# Interface replacements in a minibinder against ribosome-binding factor A

Target, ribosome-binding factor A: MKHRAEKLSSLIREEAALFLEMHADIPPGVLCTVTQVALSADGRYADVFISIFPTTRVGVFLNKFKTWQHEFNVYAKEALRLKHIPAVRFKLDDALLKQERIEKLLEGGGK

Starting binder: NPLVLPPAKNAEQAQEQLEVFARDFRRFIARARRNPGRVSEETLREAEEILERLERQLEAYRADPEGREEAFRAWQRAAQ

Modelled complex:
Amino acid sequence: MKHRAEKLSSLIREEAALFLEMHADIPPGVLCTVTQVALSADGRYADVFISIFPTTRVGVFLNKFKTWQHEFNVYAKEALRLKHIPAVRFKLDDALLKQERIEKLLEGGGK
Amino acid sequence: NPLVLPPAKNAEQAQEQLEVFARDFRRFIARARRNPGRVSEETLREAEEILERLERQLEAYRADPEGREEAFRAWQRAAQ
Repeated sequence: MKHRAEKLSSLIREEAALFLEMHADIPPGVLCTVTQVALSADGRYADVFISIFPTTRVGVFLNKFKTWQHEFNVYAKEALRLKHIPAVRFKLDDALLKQERIEKLLEGGGK
Repeated sequence: NPLVLPPAKNAEQAQEQLEVFARDFRRFIARARRNPGRVSEETLREAEEILERLERQLEAYRADPEGREEAFRAWQRAAQ
């Protein structure tokens, strides 16, 4: 059971990364990275975490997550040919944003 | 000053996430260098700085697997 869930997570991560590269309209100056896939305990949902660089572009691309999420759920059903695919939810990985905020606070406070 | 990682189930997964990040940044930087003008100088410099931090953190994890496991276990205890 555990190794089956890990295989599914890896498969979803690889397909989401491919989807973003091939089917999402991402400008060449922006990097979107699929950093993690977390399956719900009952296997009904998969949270796909996406990091966006540069961080100044997060707001523009975060607005696209609903559209990408819908398109990927349609795409994955056809591409994977799996009978029971979890419903995918795209979520922001905010690690880069948090690091930037910490640096700005230290810069402002340390000056 | 390591990057804050997304939630992970174990220390091995946390390291794998850093490796995915580092791989993607290496590719992004290589493409930007091959295609001058597609990415601003500021953005390229920022990407290089991020990659340097990722590579240092990965190097530290590889050199001290016990420290990696201790940090992850401490995180798990705090999250409970």

All structures and binding effects described here were predicted by computation, and none was measured in the laboratory.

## The surface around target Phe53 and Pro28

Trial 1 made N1S/I50Y, and the predicted call was far worse than the starting binder, which remained the reference (the best design so far). Binder Ile50, in helix 2, had rested against target Phe53 and Leu96, while binder Asn1 only grazed target Gln99. The variant could not be placed reliably. A larger, more polar tyrosine may suit this hydrophobic spot poorly, although the replacements were not separated.

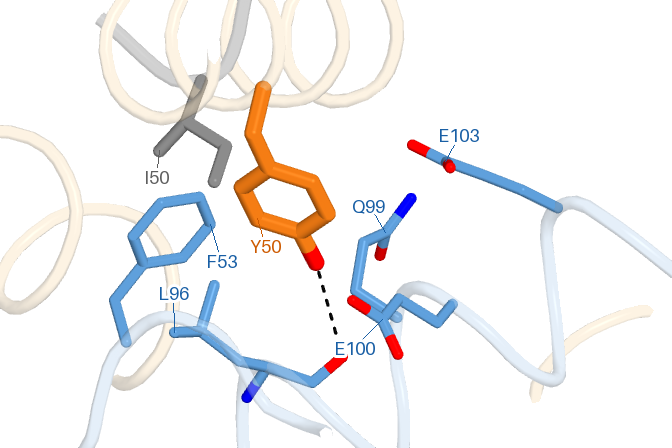
I50Y near target Phe53, Leu96 and Gln99, with the old side chain in gray, the new one in orange and target residues in blue. Throughout, dashed lines are the polar contacts of just the one model drawn; the description keeps to bonds found in a majority of the models.

In trial 2, F25W/I50L left the predicted hold on the target looser than that of the reference and was dropped. Binder Phe25, in helix 1, had lain against target Leu31 and Phe53, sharing the latter with binder Ile50. No dependable pose emerged, so either the larger ring or the altered branching could have disturbed this cluster.

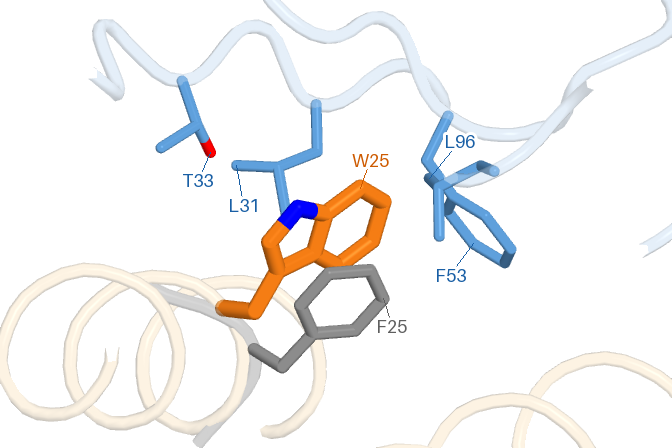
F25W laid onto the earlier pose, with target Leu31, Thr33, Phe53 and Leu96.

For R38E, in trial 3, the predicted outcome was a gain of affinity, and the variant became the reference. In a binder loop, Arg38 had brushed target Pro28 and Gly29, whereas Glu38 settled against Pro28. Elsewhere, binder Glu16 gained a salt bridge to target Arg13, and binder Phe21 reached target Thr33 and Leu96. The benefit may therefore reflect better overall seating.

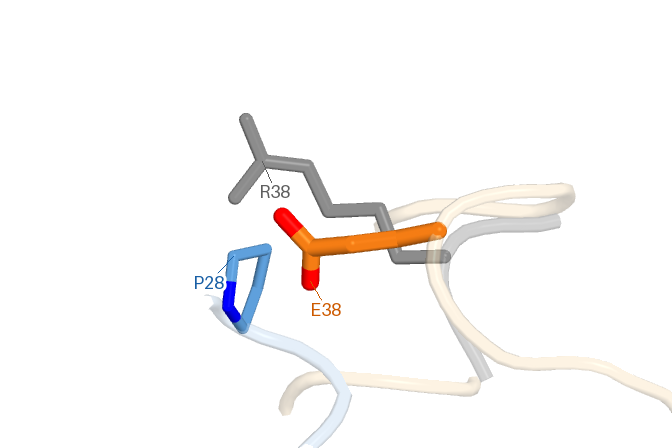
R38E beside target Pro28.

## Helix 1 and the flanking contacts

Within the binder, F21L/R31I (trial 4) did not appreciably alter predicted affinity and was not kept. Leu21 retained the phenylalanine's contacts with target Thr33 and Thr35 but lost Ser51 and Leu96. Binder position 31 gave up a marginal contact with target Pro28. A smaller hydrophobic side chain apparently sufficed over this target strand.

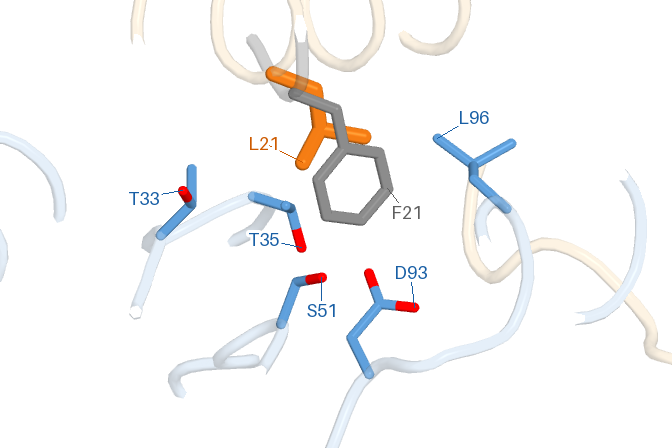
F21L with target Thr33, Thr35, Ser51 and Leu96.

Trial 5 made V4Y/F28L, and the computed call was far worse, so the reference stood. Binder Phe28 had covered target Gly29, Val30, Leu31 and Phe53, whereas Val4, in the binder's N-terminal loop, only skimmed target Leu92 to Asp94. The variant had no trustworthy pose. Loss of the broad aromatic ring is a plausible cause, but the new tyrosine cannot be excluded.

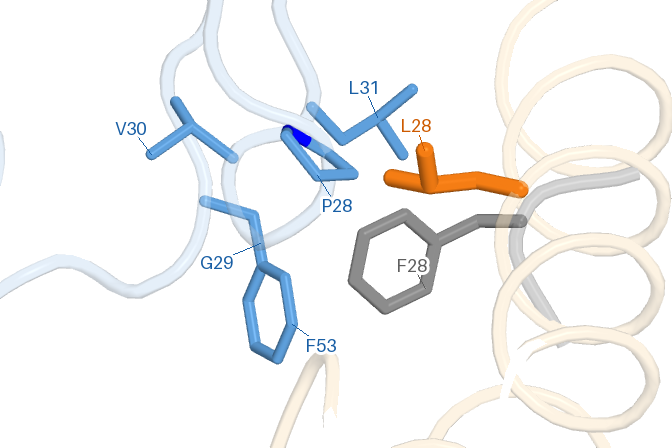
F28L laid onto the earlier pose, with target Pro28 to Leu31 and Phe53.

In trial 6, Q13E left the modelled hold about as it was and was not adopted. Binder Gln13, in helix 1, had formed a hydrogen bond with target Gln36, which the glutamate scarcely reached. The bridge from binder Glu16 to target Arg13 also disappeared, suggesting that neither polar link contributed much.

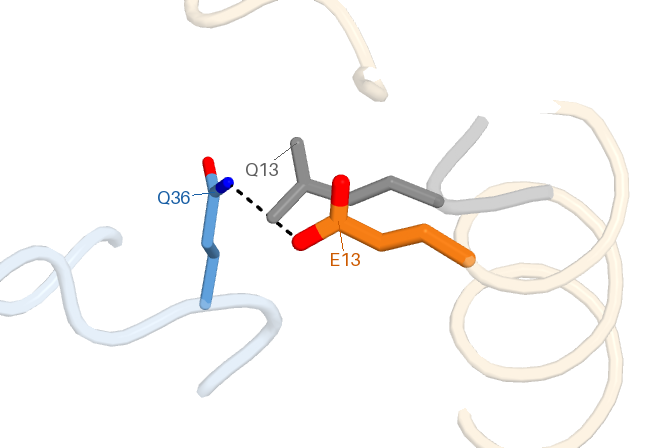
Q13E beside target Gln36.

For T43E/W75L, in trial 7, the predicted outcome was essentially no change in affinity, and the reference was retained. In binder helix 2, Thr43 had contacted target Phe53 and Pro54, and Glu43 kept only Pro54. In helix 3, Leu75 lost the tryptophan's hydrogen bond to target Gln99 and its packing against Gln99 and Ile102. The binder shifted and its Leu3 met target Gln99, possibly compensating.

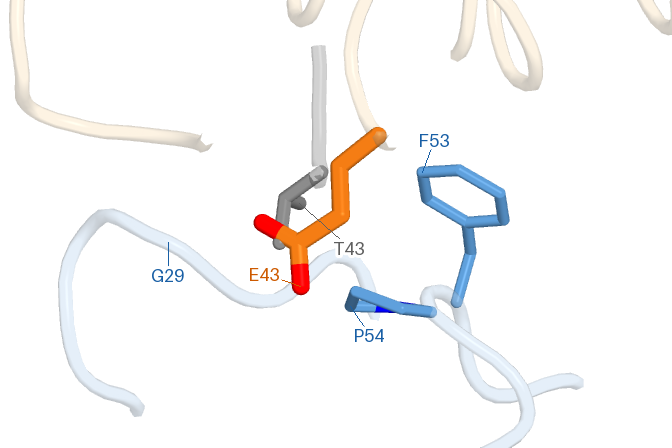
T43E with target Gly29, Phe53 and Pro54.

Within binder helix 2, R53L (trial 8) made little difference to expected affinity and was set aside. Arg53 had formed a salt bridge with target Glu100 but also lay near the positive target Lys104, so its removal may have cancelled both an attraction and a repulsion. In a shifted pose, Leu53 leaned on target Gln99, binder Leu3 met target Leu96 and Gln99, and binder Val4 met target Lys98. Binder Glu16 lost its salt bridge.

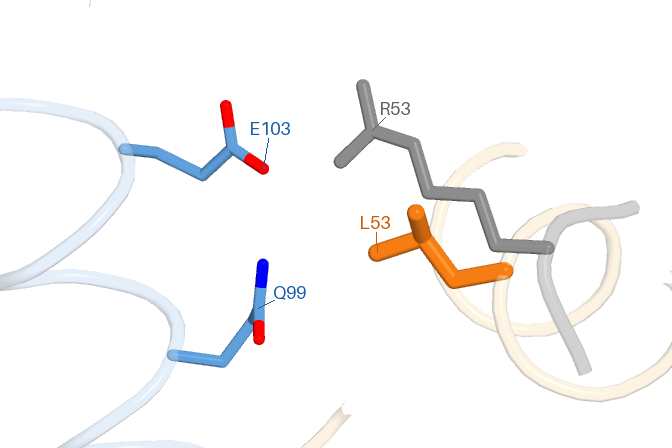
R53L with target Gln99 and Glu103, the old binder laid onto the new pose.

Trial 9 made F28N/E38I, and the predicted call was far worse, so neither replacement was kept. Binder Asn28 exchanged the ring's hydrophobic contacts for hydrogen bonds to target Thr33 and the Cys32 backbone, while binder Ile38 formed a backbone hydrogen bond with target Gly29. The binder moved, bringing its Val39 onto target Val30, and its Val20 and positively charged Arg23 up to target Arg13. Binder Asp24 lost target Leu31 and Thr33, and binder Glu16 lost its bridge. Together with trial 5, this suggested a need for the ring at position 28, though neither trial isolated it.

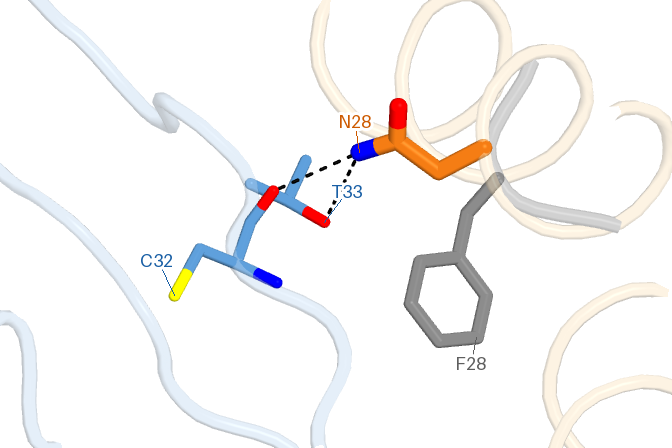
F28N with target Cys32 and Thr33, the old binder laid onto the new pose.

In trial 10, E16Q left the predicted hold much the same and was not carried forward. The neutral glutamine in helix 1 gave up the salt bridge to target Arg13 and found no lasting partner, and binder Phe21 slipped off target Thr33. Both contacts had appeared with R38E, so they probably did not account for that gain.

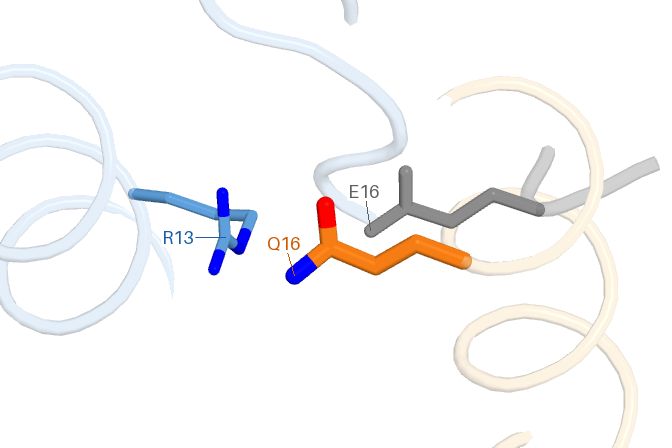
E16Q beside target Arg13.

## Helices 2 and 3 and the loops

For E38Q/A47I, in trial 11, the predicted outcome was a large loss of affinity, and the pair was discarded. Binder Glu38 had contacted target Pro28, and binder Ala47, in helix 2, had sat against target Phe53. No reliable complex was obtained. A branched isoleucine may have crowded the target ring, although the loss of charge at position 38 could also have mattered.

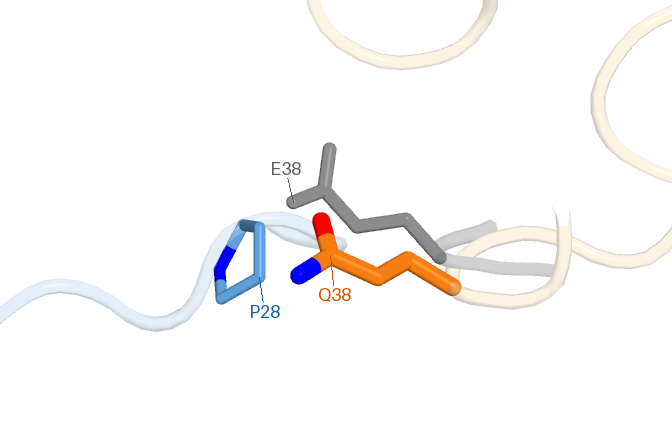
E38Q laid onto the earlier pose, with target Pro28.

Within binder helix 3, A78G (trial 12) did not noticeably change computed affinity, and the reference stood. Removing the methyl group ended a contact with target Ile102, and the pose moved. That small hydrophobic contact appeared dispensable.

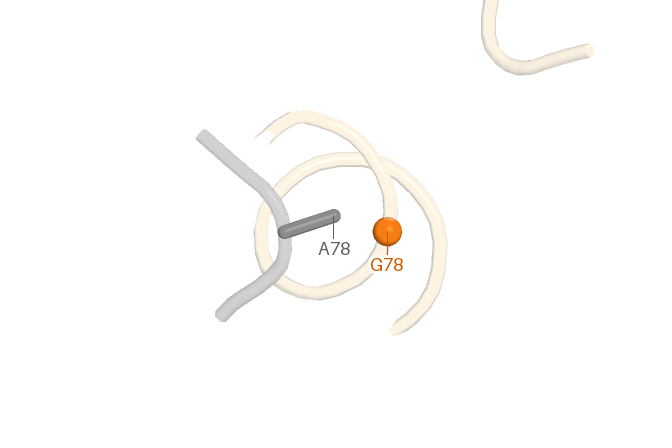
A78G, with the old binder laid onto the new pose and no target residue close enough to draw.

Trial 13 made L5V/P6Y, and the predicted call was no real difference, so the pair was not kept. In the binder's N-terminal loop, Val5 grazed target Ala95, where Leu5 had lacked a stable partner. Binder Pro6 had rested on target Ala95, but Tyr6 lay against target Thr35, and the repositioned binder brought its Gln17 onto target Gln36. The loop seemed to trade contacts of similar worth.

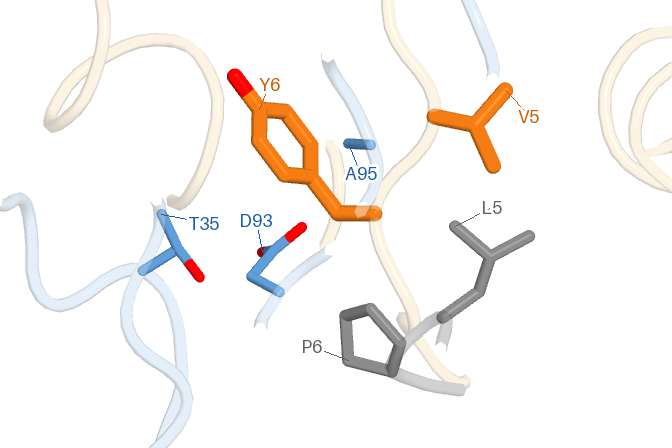
L5V/P6Y with target Thr35, Asp93 and Ala95, the old binder laid onto the new pose.

In trial 14, R56W/A79E left the expected hold roughly unchanged and was not adopted. Position 56, in binder helix 2, made no sustained target contact with either side chain. In helix 3, Glu79 only skimmed target Lys98, as the alanine had, and formed no salt bridge despite the complementary charge. Binder Phe21 lost target Thr33.

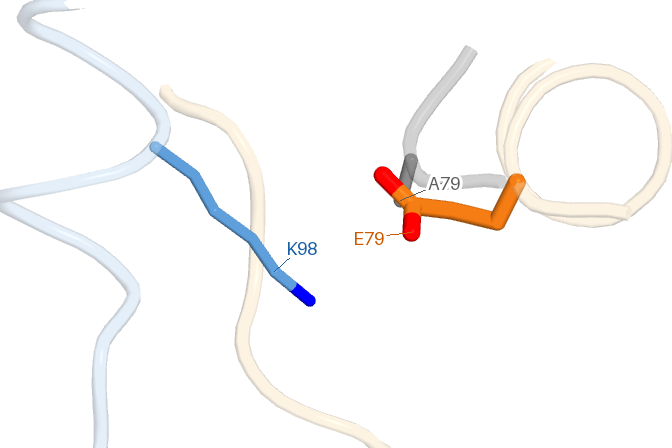
A79E with target Lys98, the old binder laid onto the new pose.

## The target strands and adjoining helices

For P6W/P7H, in trial 15, the predicted outcome was a gain of affinity, and both replacements joined R38E in the reference. Binder Trp6 lay against target Lys98, replacing the proline's contact with target Ala95. Binder His7 preserved the backbone hydrogen bond to target Gln36 and added packing against target Phe49. As the pose adjusted, binder Leu3 gained target Ala95, Leu96 and Gln99, while binder Glu16 lost its bridge and binder Phe21 lost target Thr33. The aromatic rings may have anchored the loop over a wider surface, but their separate shares were unknown.

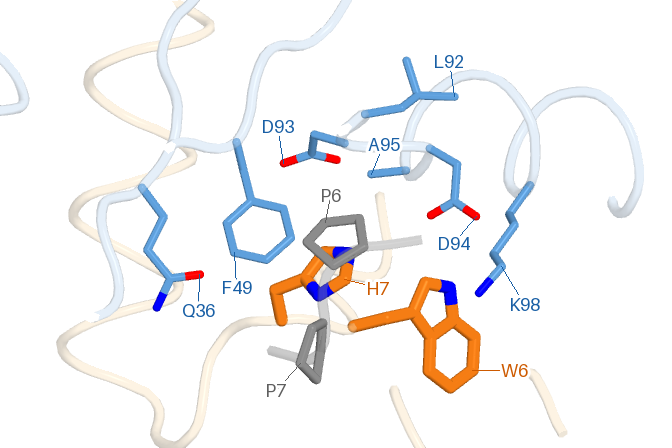
P6W/P7H with target Gln36, Phe49, Ala95 and Lys98.

Within the binder, V20I/A71T (trial 16) increased predicted affinity, and both replacements entered the reference. In helix 1, Val20 had only brushed target Thr33 and Val34, whereas the longer Ile20 rested against target Arg13, whose side chain offers a nonpolar stem. Position 71, in helix 3, had no persistent target contact before or after. Binder Val39 also gained target Gly29, and binder Ile50 gained target Leu96. The contacts pointed toward Ile20, but an indirect effect of Thr71 remained possible.

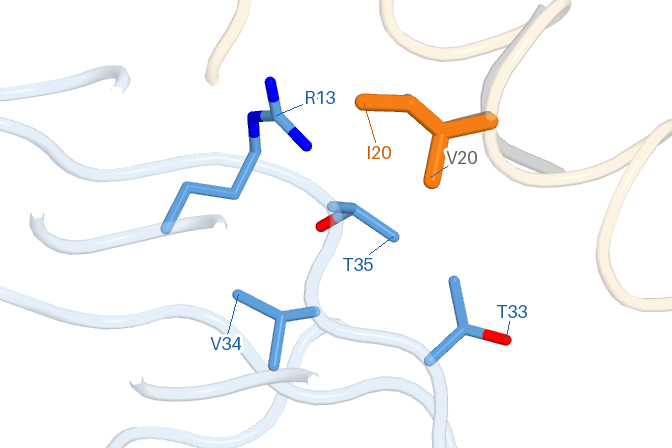
V20I with target Arg13, Thr33, Val34 and Thr35.

Trial 17 made A47W, and the computed call was far worse, so the alanine was retained. Binder Trp47 still contacted target Phe53, but the binder was displaced. Its Leu3 lost target Ala95, its His7 lost the hydrogen bond to target Gln36, and its Phe21 moved from target Thr35 to Phe53. A new hydrogen bond from binder Gln17 to target Gln36 and a contact from binder Trp75 to target Ile102 did not compensate. Consistent with trial 11, the position seemed to have room only for a small side chain.

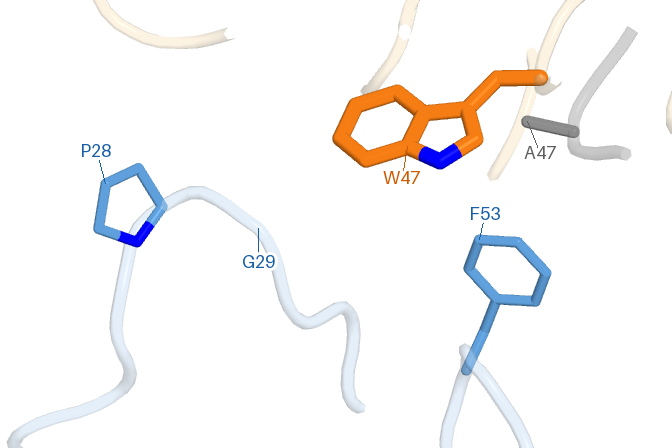
A47W with target Pro28, Gly29 and Phe53.

## The interface as a whole

The highest-ranked variant was that of trial 16, which carried P6W/P7H/V20I/R38E/A71T. It was predicted to bind far better than the starting binder, and its interface was modelled with confidence.

Final binder: NPLVLWHAKNAEQAQEQLEIFARDFRRFIARARRNPGEVSEETLREAEEILERLERQLEAYRADPEGREETFRAWQRAAQ

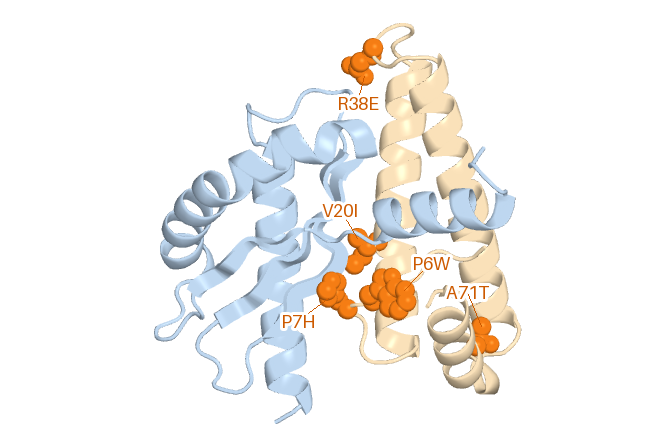
The final complex, with the target in pale blue, the binder in pale orange and side chains that differ from the start as orange spheres.

The predictions favored a hydrophobic binder face over target Leu31, Phe53 and Leu96, made of phenylalanines at 25 and 28, isoleucine at 50 and a small alanine at 47. Beside it, binder position 21 accepted phenylalanine or leucine, binder Asp24 hydrogen-bonded to target Thr33, and binder Arg27 paired with target Glu21, although these last two were never varied. At the rim, the predictions favored binder Glu38 over arginine near target Pro28. As parts of paired replacements, they also favored binder Ile20 against target Arg13, and binder Trp6 and His7 against target Lys98 and Phe49, with the backbone bond to target Gln36 intact.

Contacts made by binder positions 13, 16, 43, 53, 75 and 78 could be altered at little predicted cost. The clearest thing to avoid was bulk at binder position 47. On the less certain evidence of paired replacements, the predictions also disfavored removing the ring at 28, enlarging it at 25, or reshaping the side chain at 50.